# Side-chain chemistry at a nanobody interface with an LpdD-like protein

A site that mixes opposite charges, exposed loop backbone and hydrophobic helix surface asks several things of a binder at once. Polar groups that lose their water need new partners, and nonpolar side chains need a surface of matching shape. The target here, an LpdD-like chaperone-like domain-containing protein from Saccharibacillus, presents such a site to a nanobody (VHH). Every structure and outcome below comes from computational prediction, not from an assay.

Target sequence: MARTYTYHSDAAQKEIVVERRDVGRDTLLIVTGGAAHIGAVSTAYMERGEVRVQTCVVPGHREQVLSEPAARRAARLLRRTVTVAMGIHYDGLTRAQIDEISAVVQRKIGERLEEPKN

Starting nanobody: QVQLVESGGGLVQAGGSLRLSCAVSGRTFSDYDVGWFRQAPGKEREFVATINVKYGVTLYADSVKGRFTISRDTAKNMVFLQMNSLKIEDTALYYCAVAILKIGGRLDDPNAYDYWGQGTQVTVSS

A model of the two together, with the target as the first chain:
């Protein structure tokens, strides 16, 4: 019996979680929401002044649509290697809800990148 | 905006092979998924296979693994479903579908797909 995860705007503010782990000078971001999992992993790094990104997509998932631009932006900002592992699942998303999730993810990633390292 | 045209259906004997094509035209993106679904009379639409056109990642329904192969030609914006070792129970109307906008859903779920073709009939006889 499959569980249903319904999106609400209140839920996005609370249930979309960005966890940051530093790997030396580099950064790992874990982004989850709704039914948490890993749907895609994107690693961005600096090469000759440009950001390069490599992505692994789990079959049946589409999180790379968000993880790839997020990794690219974070690496550009930090000028270091950044990996984004992402798993966000909600049932029945509309276009507007997808845009809202994207905005929440981008904002929360920005907030975690501005926080002091622990 | 996005148009899908399936072709390659027909009548084939059990044990035979067919190759279905899905031509994708109109507004496209570099990263989208193309899925094949099928529907036999009196049954619900059933997932068959899906491929991501950018990364080449595939997923198959258990009922077709080892017999069907999904592939793409990105230069031509075409996706193919090679169907080997066909069985009578493979008889159905086969649809291709495209997922561009939606995330958060699974690609074996027809609700994950934004655009659908009209379908091509595959009939497998004994």
């Amino acid at each position: 019996m499959a569980r249903t995860y319904t999106y609400h705007s209140d839920a996005a503010q609370k249930e979309i979680v960005v966890e940051r782990r530093d790997v030396g000078r580099d950064t790992l971001l874990i982004v989850t929401g709704g039914a948490a999992h890993i749907g895609a992993v994107s690693t961005a790094y600096m090469e000759r002044g440009e950001v390069r990104v490599q992505t692994c997509v789990v079959p049946g998932h589409r999180e790379q649509v968000l993880s790839e631009p997020a990794a690219r932006r974070a690496a550009r900002l930090l000028r270091r290697t950044v990996t984004v592992a992402m798993g966000i699942h909600y049932d029945g998303l509309t276009r507007a809800q997808i845009d809202e999730i994207s905005a929440v993810v981008q904002r929360k990633i920005g907030e975690r990148l501005e926080e002091p390292k622990n | 905006q996005v148009q899908l045209v399936e072709s390659g259906g027909g009548l084939v004997q059990a044990g035979g092979s067919l190759r279905l094509s899905c031509a994708v035209s109109g507004r496209t993106f570099s990263d989208y998924d193309v899925g094949w679904f099928r529907q036999a009379p009196g049954k619900e639409r059933e997932f068959v296979a899906t491929i991501n056109v950018k990364y080449g990642v595939t997923l198959y329904a258990d009922s077709v693994k080892g017999r069907f192969t999904i592939s793409r030609d990105t230069a031509k914006n075409m996706v193919f479903l090679q169907m080997n070792s066909l069985k009578i129970e493979d008889t159905a109307l086969y649809y291709c579908a495209v997922a561009i906008l939606k995330i958060g859903g699974r690609l074996d779920d027809p609700n994950a797909y934004d655009y659908w073709g009209q379908g091509t009939q595959v009939t497998v006889s004994s």

Numbering runs sequentially along each chain and follows no antibody scheme. In the starting model, CDR1 pairs D33 with target R62 and hydrogen-bonds through D31 to target Q64. CDR2 directs K54 and Y55 toward target E68, while CDR3 makes backbone hydrogen bonds to target G60, R62, H89 and Y90. Each design is built on and compared with the baseline, the best sequence so far.

## 1. L107V

The CDR3 substitution L107V is computed to be unfavorable. Binder L107 rests against target G60 and R62 and shares a backbone hydrogen bond with G60. Valine keeps the packing but loses that bond. Binder I100 also loses its backbone bond to target R62, and binder R106 lets go of target H61. Valine is shorter and branches next to the main chain, so it may disturb the loop shape that aligns these groups. The starting sequence remains the baseline.

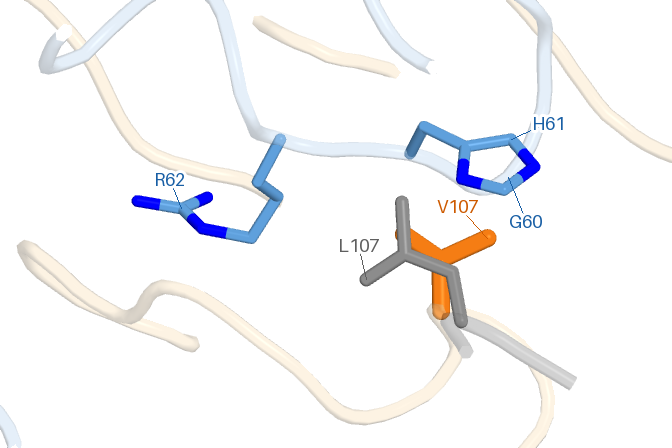
L107V beside target G60, H61 and R62, with the old side chain in gray, the new one in orange and target residues in blue. These views use one predicted model apiece and draw its polar contacts as dashes; the text follows the consensus of the predictions, so the two can differ.

## 2. K102Y

With K102Y in CDR3, the modelled interface improves. Lysine and tyrosine both lie against target I98 and hydrogen-bond through their backbone to target R62, so the contacts do not explain the gain. Possibly a neutral ring suits a neighborhood of hydrophobic and positive target residues better than another positive charge does. K102Y enters the baseline.

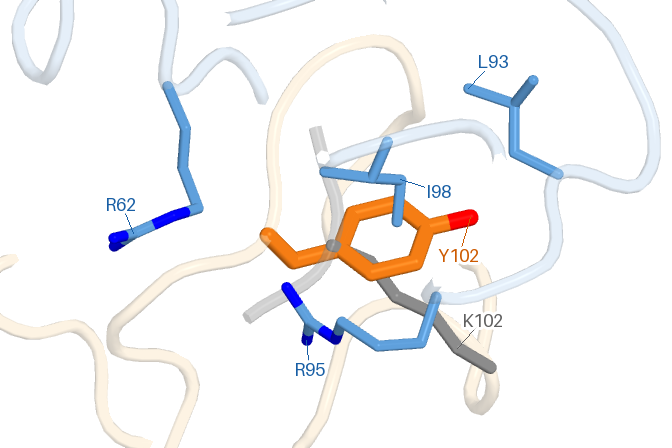
K102Y with target R62, L93, R95 and I98.

## 3. L59N and D114Q

Combining L59N in CDR2 with D114Q in CDR3 has an essentially neutral predicted effect. Binder L59 only grazes target P59 and G60 in this baseline, whereas asparagine settles against the proline. Binder D114 forms a salt bridge with target R95, and glutamine finds no lasting partner. Contacts also shift within CDR3, where L101 gains a backbone bond to target R62 while A99 and Y102 lose theirs. The substitutions may offset each other, or each may matter little. Neither is kept.

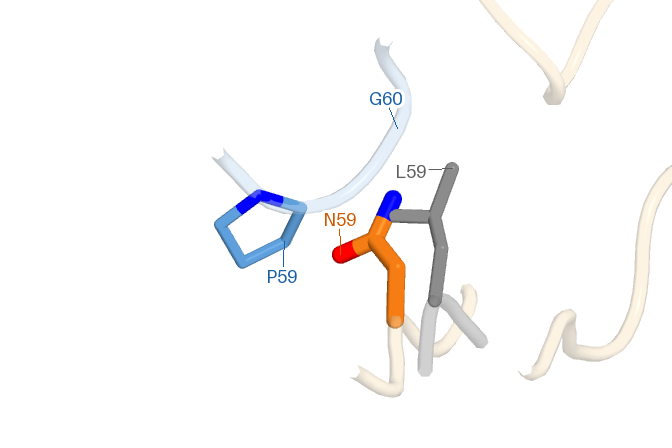
L59N next to target P59 and G60.

## 4. G104Y

The predicted effect of G104Y, in CDR3, is positive. Glycine offers only a backbone hydrogen bond with target Y90. Tyrosine preserves it, sets its ring among target L66, I88, L93, I98 and I101, and adds a hydrogen bond to target S102.

The likely explanation is that the ring covers a hydrophobic patch that glycine cannot reach, while the hydroxyl finds a polar partner. This apparently outweighs the packing that neighboring binder I103 loses with target R62 and L66. The baseline now carries K102Y and G104Y.

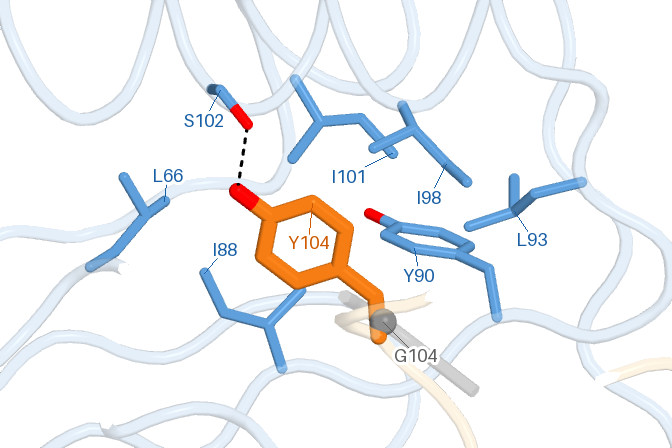
G104Y among target L66, I88, Y90, L93, I98, I101 and S102.

## 5. A99I

A99I, early in CDR3, leaves the modelled interface about as good as before. Alanine just brushes target R62, and isoleucine makes fuller contact with it. Binder Y102 and I103 gain some packing, but the hydrogen bonds from binder I100 to target R62 and from binder R106 to target H61 disappear. The added bulk seems to trade one kind of contact for another. The baseline keeps alanine.

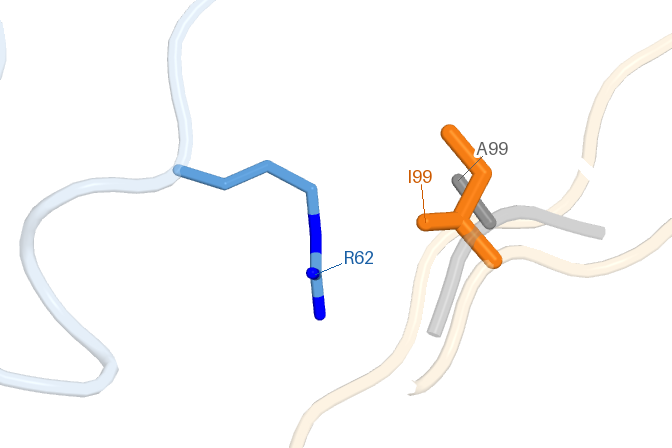
A99I alongside target R62.

## 6. Y55R and L101F

Together, Y55R in CDR2 and L101F in CDR3 are computed to be favorable. Binder Y55 lies across target T55, V57 and Q64 and hydrogen-bonds to target E68. Arginine gives up the V57 contact, keeps the remaining packing and forms a salt bridge with E68, which binder K54 also engages. At binder position 101, leucine and phenylalanine both lean on target R95.

The new charge pair is a plausible source of the gain, but so is an aromatic face against an arginine, and this design cannot separate them. Both substitutions join the baseline.

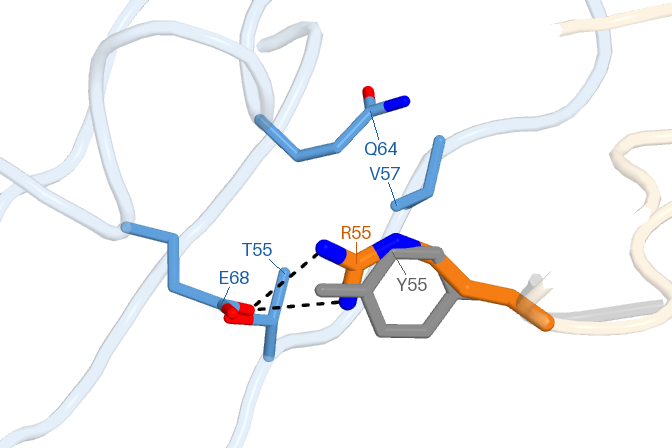
Y55R with target T55, V57, Q64 and E68.

## 7. R55D and A99R

When R55D in CDR2 accompanies A99R in CDR3, the modelled interface deteriorates sharply. Aspartate retains none of the contacts that binder R55 makes with target T55, Q64 and E68, and the salt bridge from binder K54 to E68 breaks too. The new binder R99 presses against target R62, bringing like charges close together.

Each substitution introduces a charge of the same sign as the target residue nearby, so repulsion is a reasonable inference, although their shares are unknown. New contacts, including a salt bridge from binder D31 to target R62, do not make up the loss. Both substitutions are dropped.

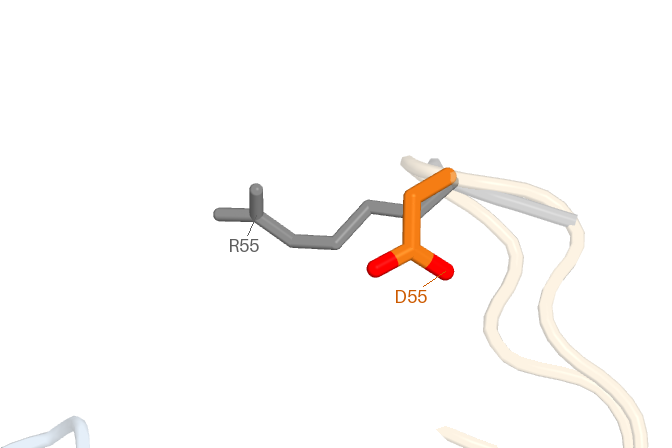
R55D, with the old binder laid onto the new pose and no target residue near enough to be drawn.

## 8. R55S

On its own, R55S is expected to hurt. Serine makes no stable contact with the target, whereas arginine reaches along target T55 and Q64 to pair with E68. Binder D31 also loses its hydrogen bond to target Q64, and binder L59 its packing with target P59. Because serine is uncharged, the result suggests that losing a long, interacting side chain here is costly even without repulsion. Arginine stays.

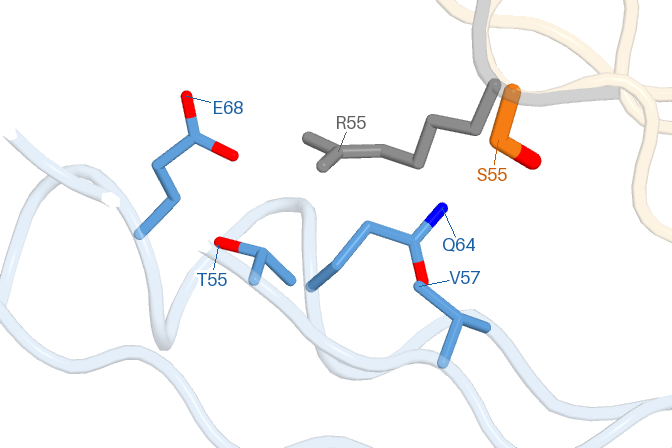
R55S with target T55, V57, Q64 and E68.

## 9. Y32S

In CDR1, Y32S has a negative predicted effect. Both tyrosine and serine make only glancing contact with target R62, and the losses appear elsewhere. Binder D31 and R55 lose contacts with target Q64, and binder K54 loses its salt bridge to target E68. Position 32 may therefore act indirectly, by supporting the loops that present those residues. The baseline is unchanged.

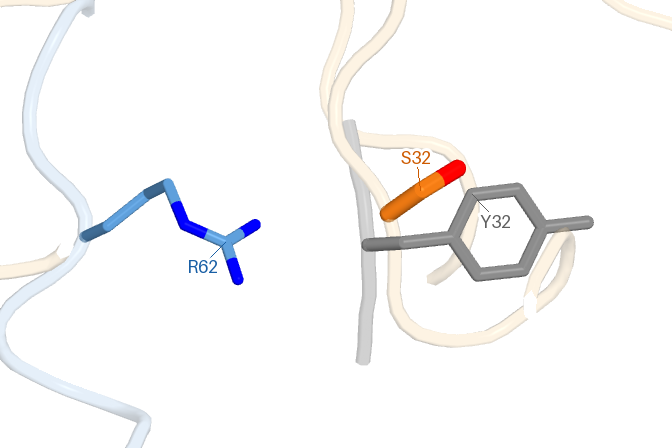
Y32S near target R62.

## 10. Y32Q

Y32Q, at the same position, is computed to be roughly neutral. Glutamine skims target R62 much as tyrosine does, and the surrounding polar contacts survive. Binder D31 gains packing with target V65, binder A99 with target R62, and binder N111 bonds to the backbone of target L93, all without net benefit. An aromatic ring thus seems unnecessary here, and glutamine may be large enough to give support that serine cannot. Tyrosine remains in the baseline.

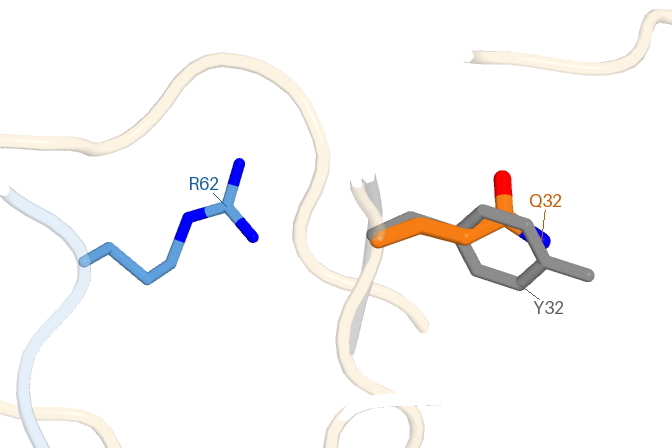
Y32Q near target R62.

## 11. D33L

The CDR1 substitution D33L is computed to be strongly unfavorable. Binder D33 sits against target R62 and forms a salt bridge with it. With leucine, the nanobody cannot be placed reliably on the target, so no new contacts can be described. Leucine has a similar branched shape but no charge, which suggests that the carboxylate is needed to compensate an arginine closely surrounded by the binder. Aspartate is retained.

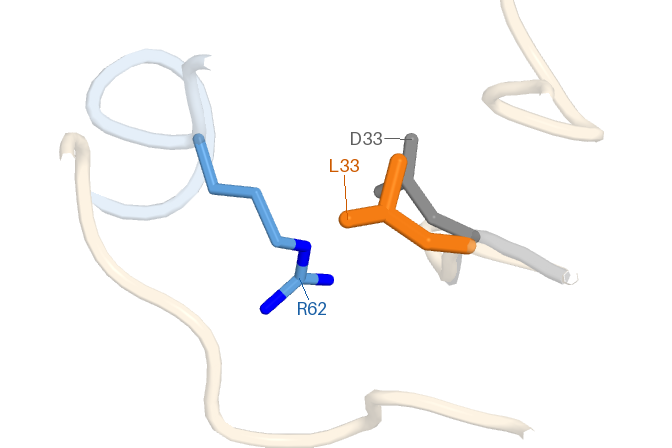
D33L and target R62, with the variant laid onto the earlier design's pose.

## 12. A99W

A99W in CDR3 is expected to hurt considerably. Tryptophan lies against target R62, which alanine scarcely reaches, but binder Y102 loses its backbone hydrogen bond to that arginine. Y102 instead picks up contacts with target G92 and L93. Since isoleucine is tolerated at position 99, there seems to be room for moderate bulk, while a large, rigid indole may distort the arrangement around target R62. The substitution is not carried forward.

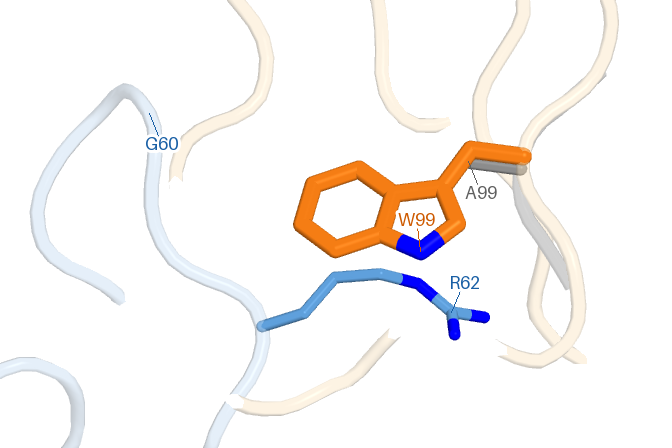
A99W with target G60 and R62.

## 13. R106H

The predicted effect of R106H, in CDR3, is negligible. In this baseline, binder R106 has only marginal contact with target G60, H61 and H89. Histidine fits more closely against G60 and H61, yet the closer fit brings no advantage. Neither side chain appears to be decisive, and the baseline keeps arginine.

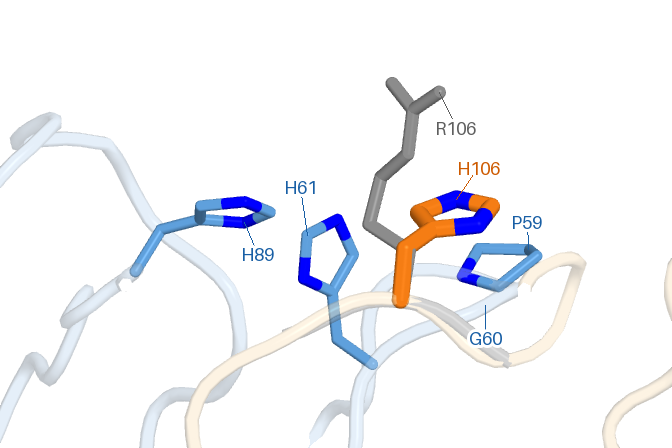
R106H beside target P59, G60, H61 and H89.

## 14. R55Y and Y104I

The modelled interface deteriorates when R55Y in CDR2 is paired with Y104I in CDR3. The restored tyrosine regains contact with target V57 but replaces the salt bridge to target E68 with a hydrogen bond. Isoleucine at binder position 104 still meets target I88, L93 and I101. However, it loses the packing with target I98, the backbone bond with Y90 and the hydrogen bond to S102.

Hydrophobicity alone may be insufficient at position 104, but the simultaneous loss of a charge pair prevents assigning the result to either substitution. Neither is adopted.

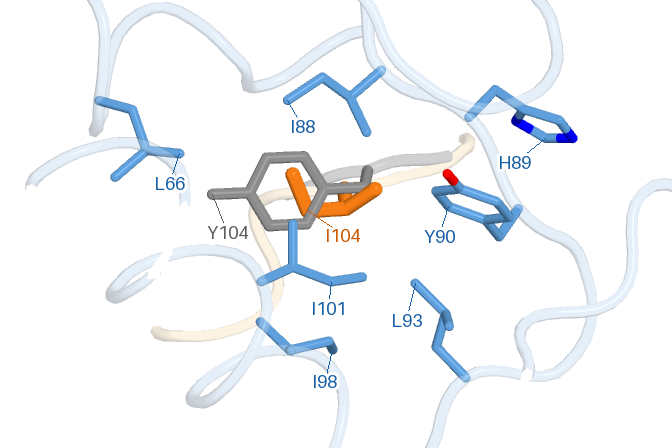
Y104I among target L66, I88, H89, Y90, L93, I98 and I101.

## 15. F101L and G105A

F101L and G105A, both in CDR3, have a negative predicted effect together. Leucine contacts target R95, as phenylalanine does. Binder G105 lightly touches target G60, H61, I88 and H89, while alanine grazes only G60 and H89. Nearby, binder Y104 gains a backbone bond to target H89, and binder I103 loses contact with target I98.

These modest shifts do not clearly explain the result. Removing the aromatic ring, restricting a flexible glycine, or both could be responsible. The baseline stands.

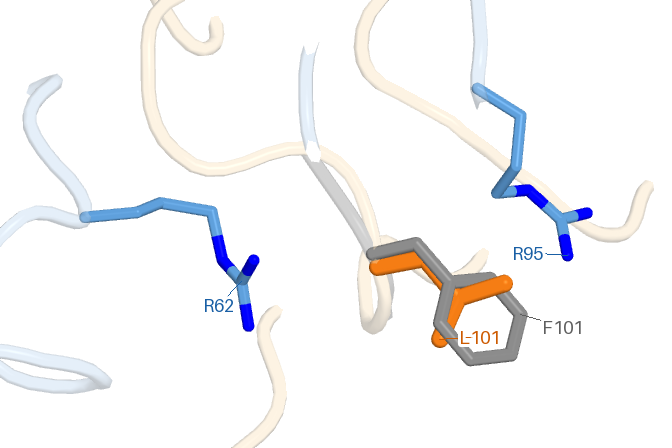
F101L with target R62 and R95.

## The resulting nanobody

The best sequence overall is design 6, which carries Y55R, L101F, K102Y and G104Y. Its interface is modelled with confidence and is computed to be far more favorable than the starting one.

Final sequence: QVQLVESGGGLVQAGGSLRLSCAVSGRTFSDYDVGWFRQAPGKEREFVATINVKRGVTLYADSVKGRFTISRDTAKNMVFLQMNSLKIEDTALYYCAVAIFYIYGRLDDPNAYDYWGQGTQVTVSS

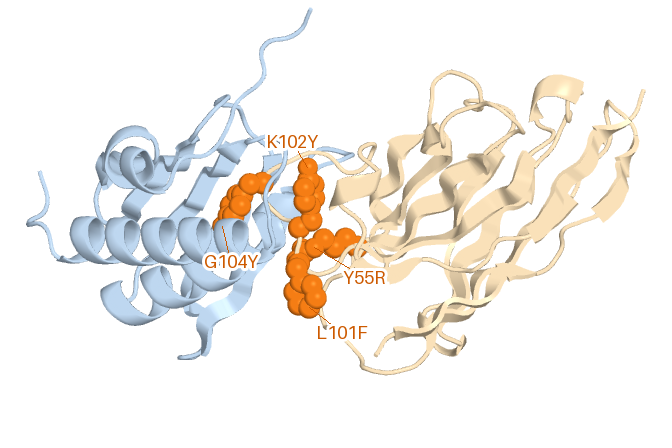
The whole final complex, with the target in pale blue, the binder in pale orange and the side chains that differ from the start as orange spheres.

## What this target wants from a binder

The predictions favor complementary charges around target R62 and E68. Target R62 is served by aspartate at binder position 33 and by backbone hydrogen bonds from binder positions 31, 100 and 102. Target E68 is met by long, positive side chains at binder positions 54 and 55.

In CDR3, they favor tyrosine at position 104, where it covers target I88, L93, I98 and I101 and hydrogen-bonds to target S102. Tyrosine is also preferred to lysine at binder position 102, and leucine to valine at 107. Phenylalanine at 101 and glycine at 105 belong to the best combination, although their individual contributions are unresolved, as is the advantage of arginine over tyrosine at 55.

The predictions argue against replacing the binder's acid at 33 with leucine, shrinking 32 or 55 to serine, or putting tryptophan at 99. They also disfavor the combination of an acid facing target E68 and an arginine facing target R62. Extra contact alone is not expected to help, and added bulk appears most useful where it reaches hydrophobic target surface while leaving the existing polar bonds intact.